# Designing a minibinder against glucose-6-phosphate 1-dehydrogenase

The target is glucose-6-phosphate 1-dehydrogenase from Gammaproteobacteria.

Target sequence: MNIENCCIVIFGASGDLTFRKLIPALYNLHKVGRLGEHFSVLGVARTELSDEQFRAKMRDALIKFENASGETLDEFCSHLYYQAVNTSDALDYVKLLPRLDNLHDKYGSAGNTLYYLSTPPSLYGVIQNAWQHTA

Starting binder: PLRYVITEVTPTEVRFLIIGTNVELRIRREGGVRKASVITDDESLSKDFYAEAFDLALQLRNDPNLRFA

In silico complex, binder last:
């Protein structure tokens, strides 16, 4: 299956699942050309990180766990972005709207979004409400 | 390929459970636009599994034959 331009949103992005599994999975898809030409990844979690700090953490994880190197690693990491959100507060999810609009404009993804919910089940309802507001 | 069962069908959403896991896929439809979600907290599953789950979620979102209630 071909992957269209899309923004991939990972809720719970500062957790261990993201470092060890989700980002490596996307990196491997990127290496074999399955993410398409224009993709972006927006990590969302409670931890306060800048885009640059998130990229550095994911870069280190890919080097350590995937033996990643070179221009492919650099290009993949340049597509990673991060937004800290109080995940228990539905109102705080409005911060995602301008970030998603910006990423869709930059990467031509036309609102095409895929969500990973790597969070405790108690947060699913709050995150689903955010989906309705980010449409 | 990952095998799944449909666990819920509504006018706006179809939910799938990937067999052998607690990983759920949801395809939600609002105003003719479809969104896909992968819902998981299972750290025991491989990165290859999550790559396949991502591909499957997009395949289902783009499937014109997917039936809502």
């Amino acid at each position: 299956m071909n992957i269209e331009n899309c923004c991939i949103v990972i809720f719970g992005a500062s957790g261990d699942l993201t470092f060890r599994k989700l980002i490596p999975a996307l990196y491997n898809l990127h290496k074999v050309g399955r993410l398409g030409e224009h993709f972006s990844v927006l990590g969302v979690a409670r931890t306060e990180l800048s885009d640059e700090q998130f990229r550095a953490k994911m870069r280190d994880a890919l080097i350590k766990f995937e033996n990643a190197s070179g221009e492919t690693l650099d290009e993949f990491c340049s597509h990673l972005y991060y937004q800290a959100v109080n995940t228990s507060d539905a109102l705080d999810y409005v911060k995602l709207l301008p970030r998603l609009d910006n990423l869709h404009d930059k990467y031509g993804s036309a609102g095409n979004t895929l969500y990973y919910l790597s969070t405790p089940p108690s947060l699913y309802g709050v995150i689903q409400n955010a989906w309705q507001h980010t449409a | 390929p990952l095998r799944y069962v449909i666990t819920e069908v509504t006018p706006t959403e179809v939910r799938f459970l990937i067999i052998g896991t607690n990983v759920e896929l949801r395809i939600r439809r609002e105003g003719g636009v479809r969104k896909a979600s992968v819902i998981t907290d299972d750290e025991s599953l491989s990165k290859d599994f999550y790559a396949e789950a991502f591909d499957l979620a997009l395949q289902l979102r783009n499937d014109p034959n997917l039936r809502f209630a």

All structures and outcomes here are computed predictions, and none has been checked by experiment.

## Strand 4 and the loop beyond it

Round 1. Binder S37, in strand 4, only grazes target Y115 and L117. What does S37V do?

Prediction: The modelled interface holds steady. Valine rests against target Y115 and W131 to no clear benefit. The starting design remains the parent, the best design so far, on which each edit is made.

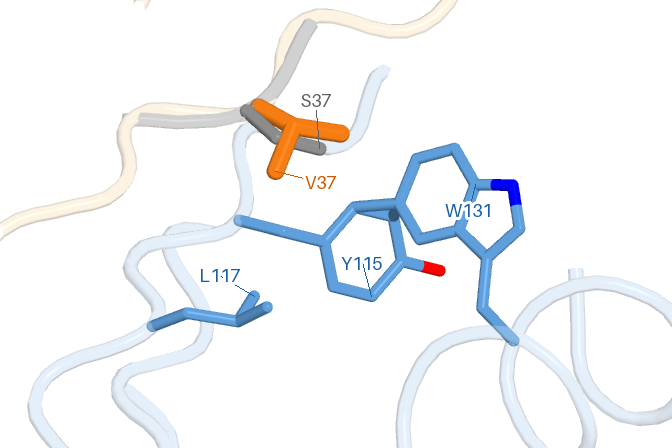
S37V beside target Y115, L117 and W131, with the old side chain gray, the new one orange and target residues blue. These views use one predicted model apiece and draw its polar contacts as dashes; the text goes by what most predictions agree on, which may be fewer bonds.

Round 2. Binder loop residue E43 touches target L17, lies near the like-charged D16 and has a backbone hydrogen bond to K21. How does E43D fare?

Prediction: Predicted affinity hardly moves, and the parent stays. Aspartate keeps the backbone bond and forms salt bridges with target R20 and K21, but leaves L17 and is still near D16. Gains and losses may cancel.

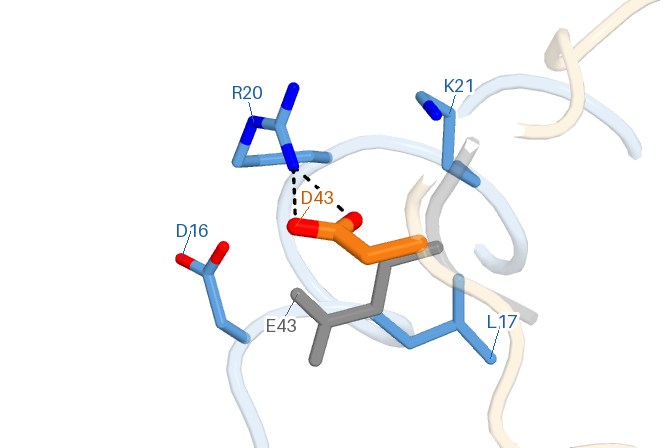
E43D with target D16, L17, R20 and K21.

Round 3. Binder K35, in strand 4, lies against target Y115. What follows from K35Y?

Prediction: Predicted affinity rises sharply, and this design becomes the parent. Tyrosine also lies against target Y115, while new backbone hydrogen bonds join binder A36 to target T113 and binder T40 to target Y116. The edit may help the binder's strand pair more fully with the target's.

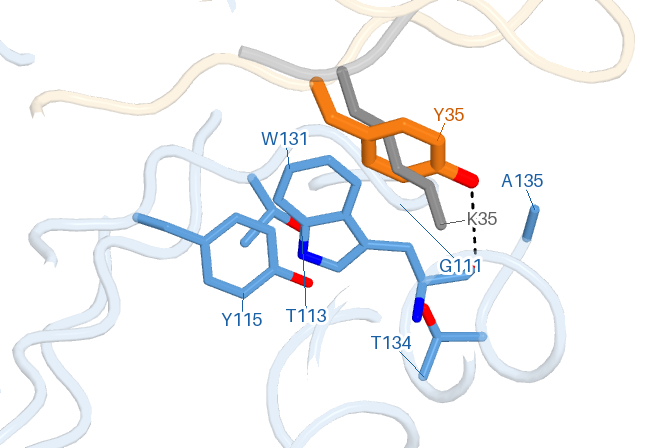
K35Y among target T113, Y115, W131 and A135.

## Along helix 1

Round 4. Binder K47, in helix 1, contacts target P24 and A25 and forms a salt bridge with E66. What happens with K47N?

Prediction: The modelled interface deteriorates badly. The binder cannot be placed reliably, so the contacts of asparagine are unknown. Losing lysine's reach and charge is a plausible cause.

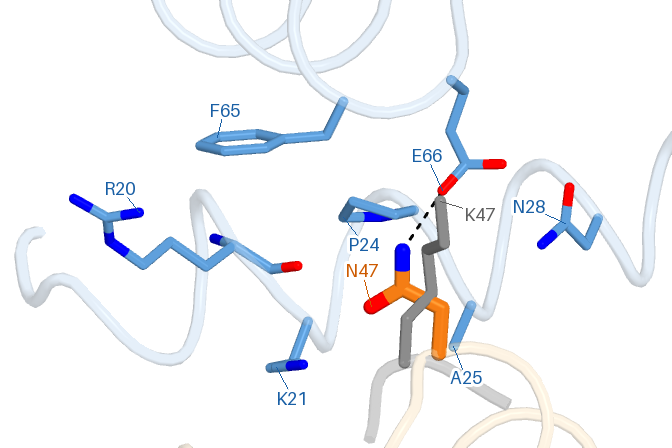
K47N near target K21, P24, A25 and E66.

Round 5. What if K47A replaces that same lysine, with its link to target E66?

Prediction: Predicted affinity falls. Alanine touches target K21 but reaches none of P24, A25 or E66. As with asparagine, the result suggests that a long, positive side chain suits this site.

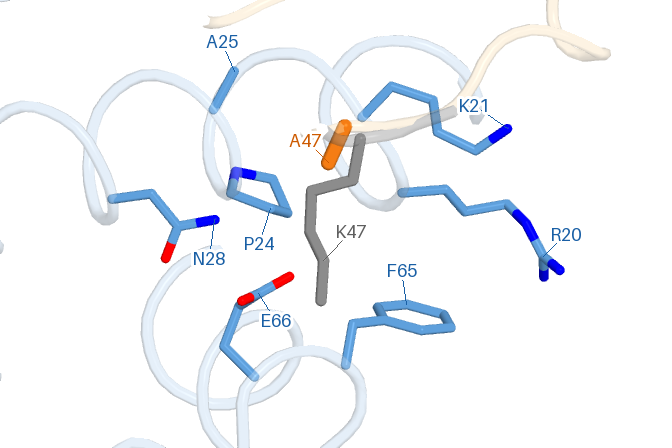
K47A near target K21, P24, A25 and E66.

Round 6. Farther along the helix, binder L58 leans on target L114. Does L58I make a difference?

Prediction: The modelled interface is about as good as before, and the parent keeps leucine. Isoleucine still meets target L114, so either hydrophobic shape appears to fit.

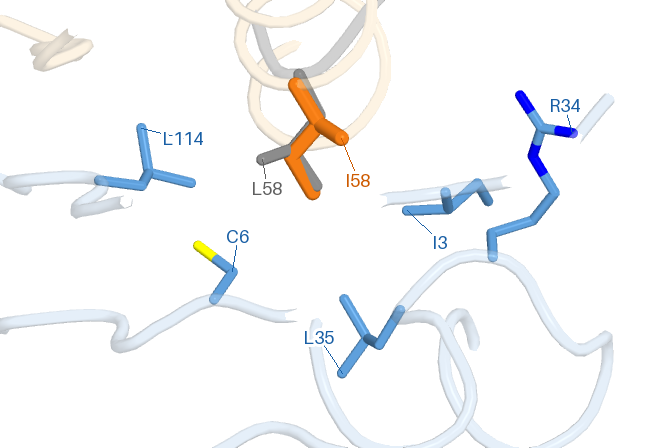
L58I with target I3, C6, L35 and L114.

Round 7. L58E puts an acid where that leucine meets target L114. What is the effect?

Prediction: There is a steep fall in predicted affinity. Glutamate scarcely reaches L114, and the backbone bonds to target T113 and Y116 disappear. A charge is probably ill suited to this hydrophobic contact.

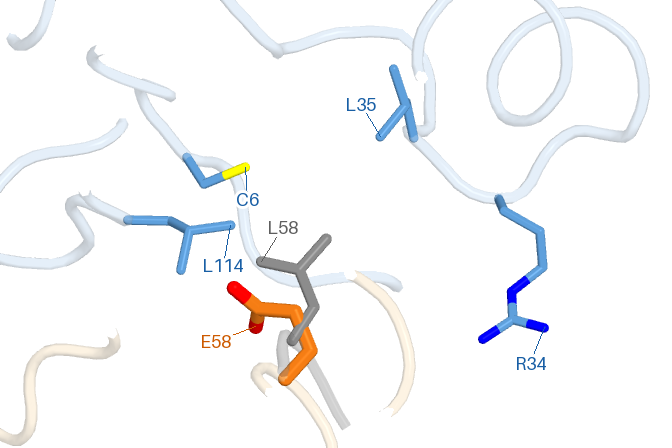
L58E with target C6, R34, L35 and L114.

## The loop and the paired strands

Round 8. E43G removes the binder side chain that touches target L17. How does the design respond?

Prediction: Predicted affinity falls a long way. Glycine retains the backbone bond to target K21 but loses L17. Aspartate also lost L17 without harm, perhaps because its salt bridges compensated, whereas glycine offers no substitute and may loosen the loop.

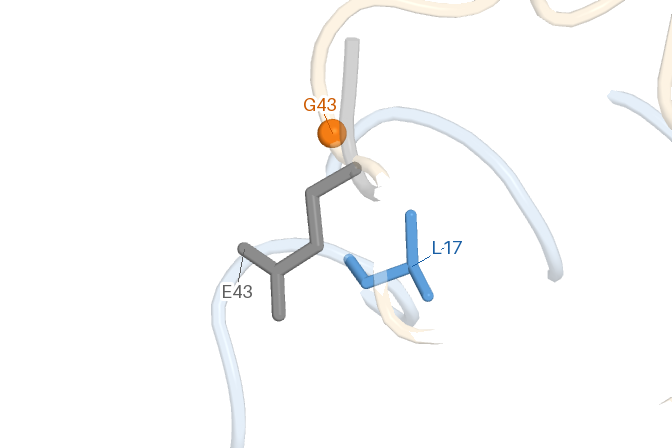
E43G beside target L17.

Round 9. Binder A36, in strand 4, touches target L114 and bonds to the backbone of T113 and Y115. What comes of A36V?

Prediction: The modelled interface deteriorates markedly. Valine keeps the contacts with target L114 and Y115 but loses the bond to T113. Its extra bulk may hold the strands apart.

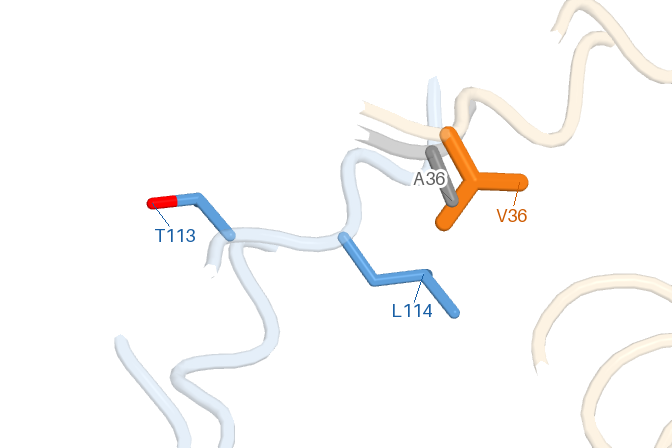
A36V opposite target T113 and L114.

Round 10. The parent's Y35 rests on target Y115. Where does Y35V lead?

Prediction: Predicted affinity falls, although valine contacts both T113 and Y115 of the target. The smaller side chain may cover this surface less well than tyrosine.

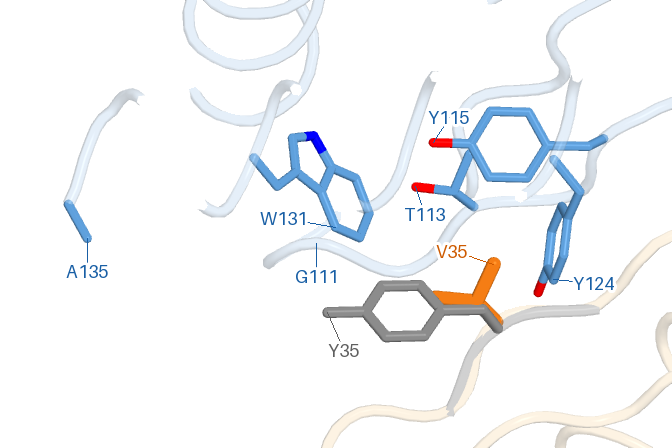
Y35V among target T113, Y115, Y124 and W131.

Round 11. Y35F keeps the ring that meets target Y115 and removes its hydroxyl. What results?

Prediction: A large fall in predicted affinity follows. Phenylalanine touches target Y115 and A135, but the backbone bonds to T113 and Y116 are lost. A ring alone seems insufficient, since even valine costs less. The hydroxyl may matter, though the contacts reveal no partner for it.

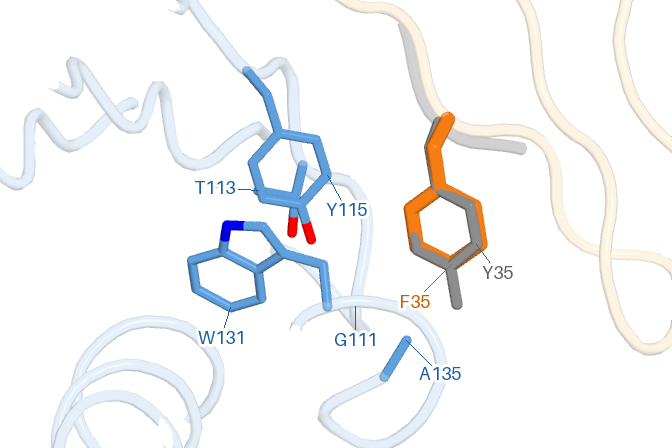
Y35F among target T113, Y115, W131 and A135.

## The hydrophobic face and its surroundings

Round 12. Binder Y50, in helix 1, nestles among target L17, K21, L22 and Y116. How does Y50F compare?

Prediction: The modelled interface deteriorates greatly. Phenylalanine has the same neighbours, so its own contacts do not explain the loss. Binder K47 parts from target P24 and A25, and binder D55 from target L29, which may indicate a shifted helix.

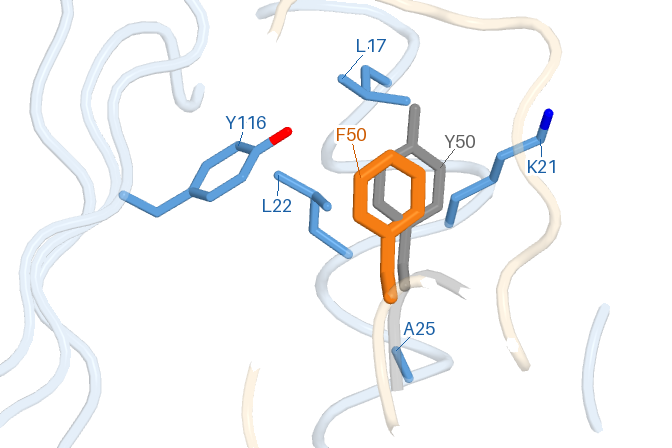
Y50F with target L17, K21, L22 and Y116.

Round 13. Binder E13, in strand 2, has no lasting contact with the target. What does E13Y do?

Prediction: Predicted affinity falls sharply. Tyrosine finds no stable partner either. The backbone bonds to target T113 and Y116 vanish, suggesting an indirect effect that the contacts leave unexplained.

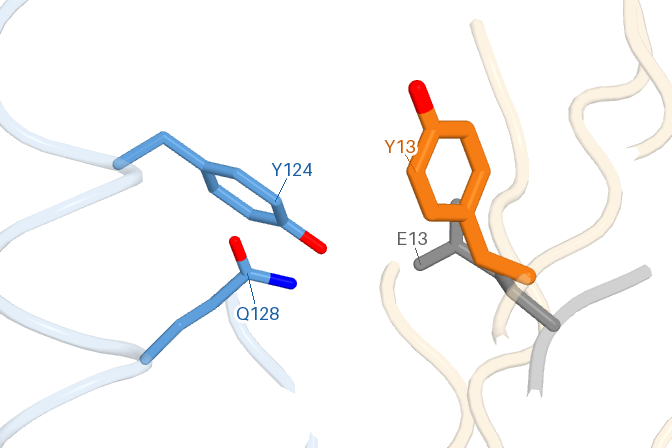
E13Y with target Y124 and Q128.

Round 14. L58K brings a positive charge to the binder's contact with target L114. What is the outcome?

Prediction: The modelled interface deteriorates severely. Lysine merely brushes target E4, R34 and L114. With both charges costly and isoleucine tolerated, the position appears to need a hydrophobic side chain.

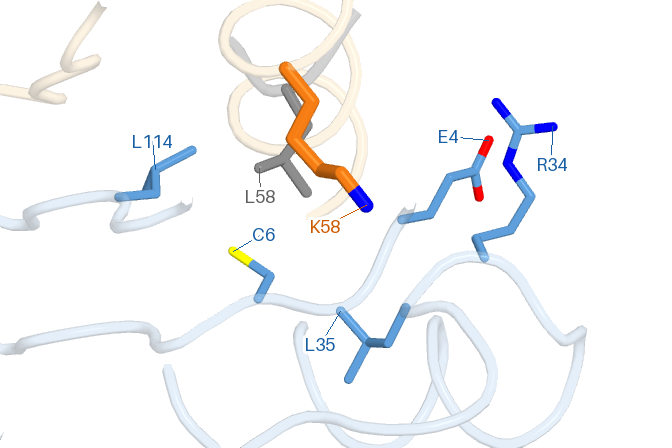
L58K near target E4, R34 and L114.

Round 15. A36L enlarges the binder alanine that touches target L114 and pairs with T113 and Y115. How does it fare?

Prediction: Predicted affinity falls far below the parent's. Like valine, leucine keeps target L114 and Y115 but gives up the T113 bond. Both results suggest that the paired strands leave little room here.

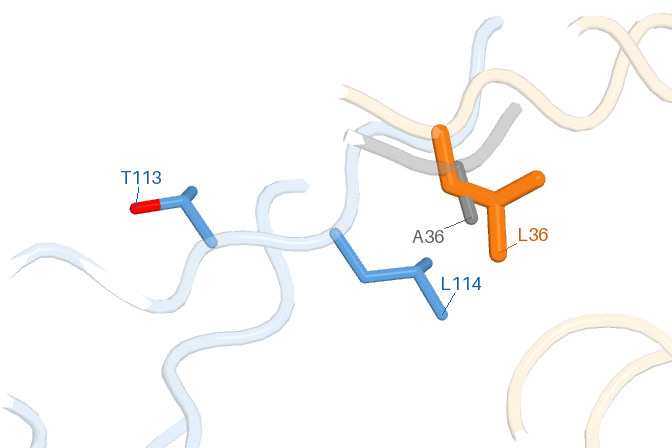
A36L opposite target T113 and L114.

## Helix 1, from middle to ends

Round 16. Binder F54 sits against target L22, A25, L26, L114 and Y116. What happens with F54I?

Prediction: The modelled interface deteriorates. Isoleucine contacts target L26, L29 and Y116 but misses L22, A25 and L114. The larger ring probably better fills the space between the target's helix and strand.

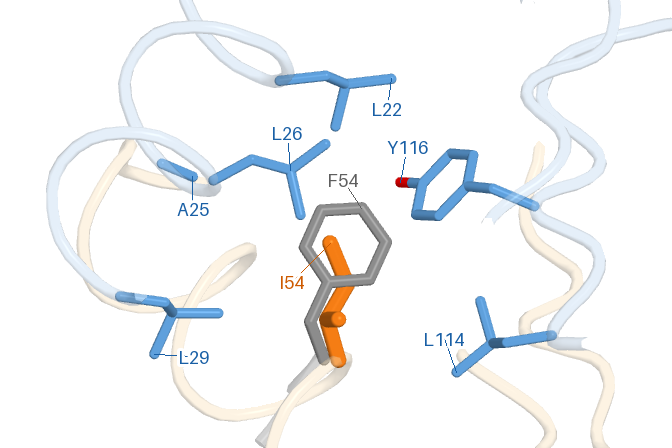
F54I among target L22, A25, L26, L29, L114 and Y116.

Round 17. Binder R61 touches target C6 in the parent. What does R61M change?

Prediction: Predicted affinity rises, and R61M joins K35Y in the new parent. Methionine settles against target N112 and T113. Binder R34 also gains a salt bridge with target E4 and backbone hydrogen bonds to N112 and T113. The uncharged side chain may let the strand pairing extend.

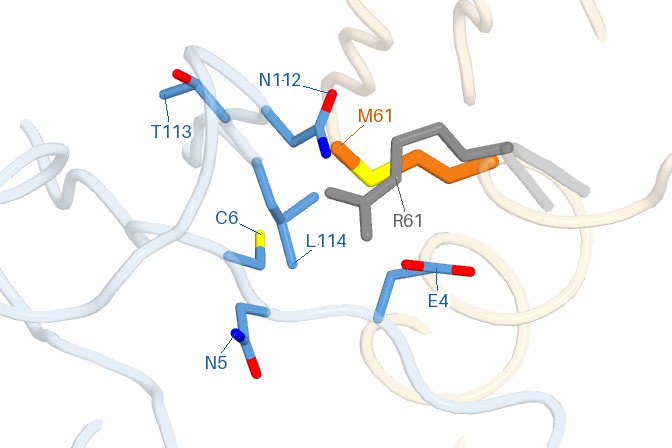
R61M near target E4, C6, N112 and T113.

Round 18. Binder A51 meets target A25 and L29. What follows when A51G removes its methyl group?

Prediction: Predicted affinity stays roughly level, and the parent retains alanine. Glycine only skims those target residues, so the methyl contact seems to contribute little.

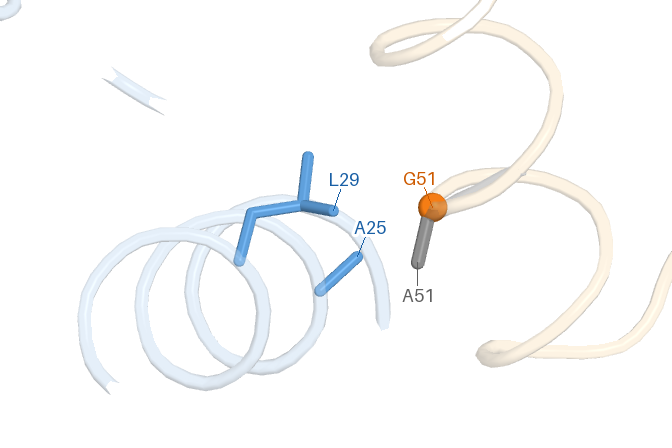
A51G beside target A25 and L29.

Round 19. Binder K47 now lies along target K21, P24 and A25, with its salt bridge to E66. What does the charge reversal K47D do?

Prediction: The modelled interface deteriorates. Aspartate forms a salt bridge with target K21 instead, losing P24, A25 and E66, while binder E43 loses its backbone bond to K21. The new ion pair apparently cannot replace what lysine provides.

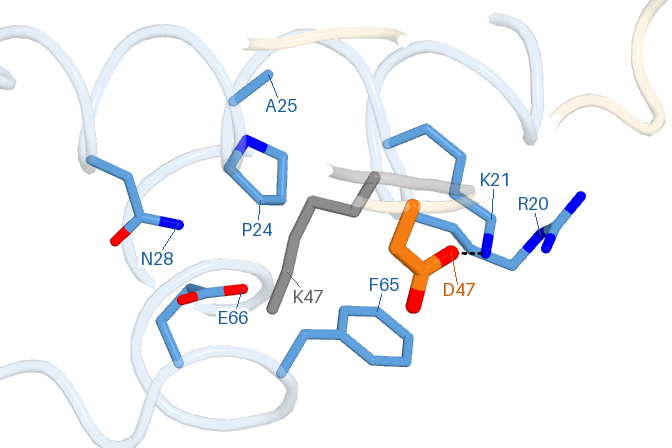
K47D near target K21, P24, A25 and E66.

## The whole interface

The best design carries K35Y/R61M. Its interface is modelled with confidence, and its predicted affinity is far above that of the start.

Final binder: PLRYVITEVTPTEVRFLIIGTNVELRIRREGGVRYASVITDDESLSKDFYAEAFDLALQLMNDPNLRFA

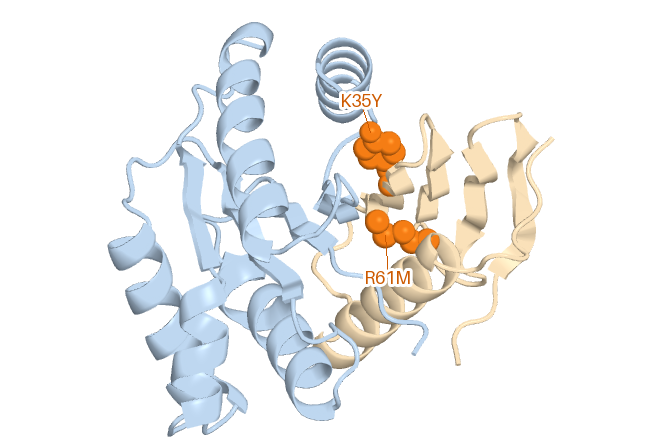
The final complex, with the target pale blue, the binder pale orange and the side chains changed by K35Y/R61M as orange spheres.

The predictions favor a binder whose strand 4 pairs with target T113 to L117 through the backbones of binder R34, A36, V38 and T40. On that strand they prefer tyrosine at position 35, over lysine, valine or phenylalanine, and a small alanine at 36. In the binder's loop, either acidic residue serves at 43.

On binder helix 1, they favor a long, positive lysine at 47 facing target E66, tyrosine at 50, a phenylalanine ring at 54, leucine or isoleucine at 58 against target L114, and methionine at 61 beside target N112 and T113.

The predictions argue against bulk at binder position 36, glycine at 43, short side chains at 47, isoleucine at 54 and charge at 58. They also disfavor removing the hydroxyl from binder Y35 or Y50, and placing tyrosine at 13, even though that position has no steady contact with the target.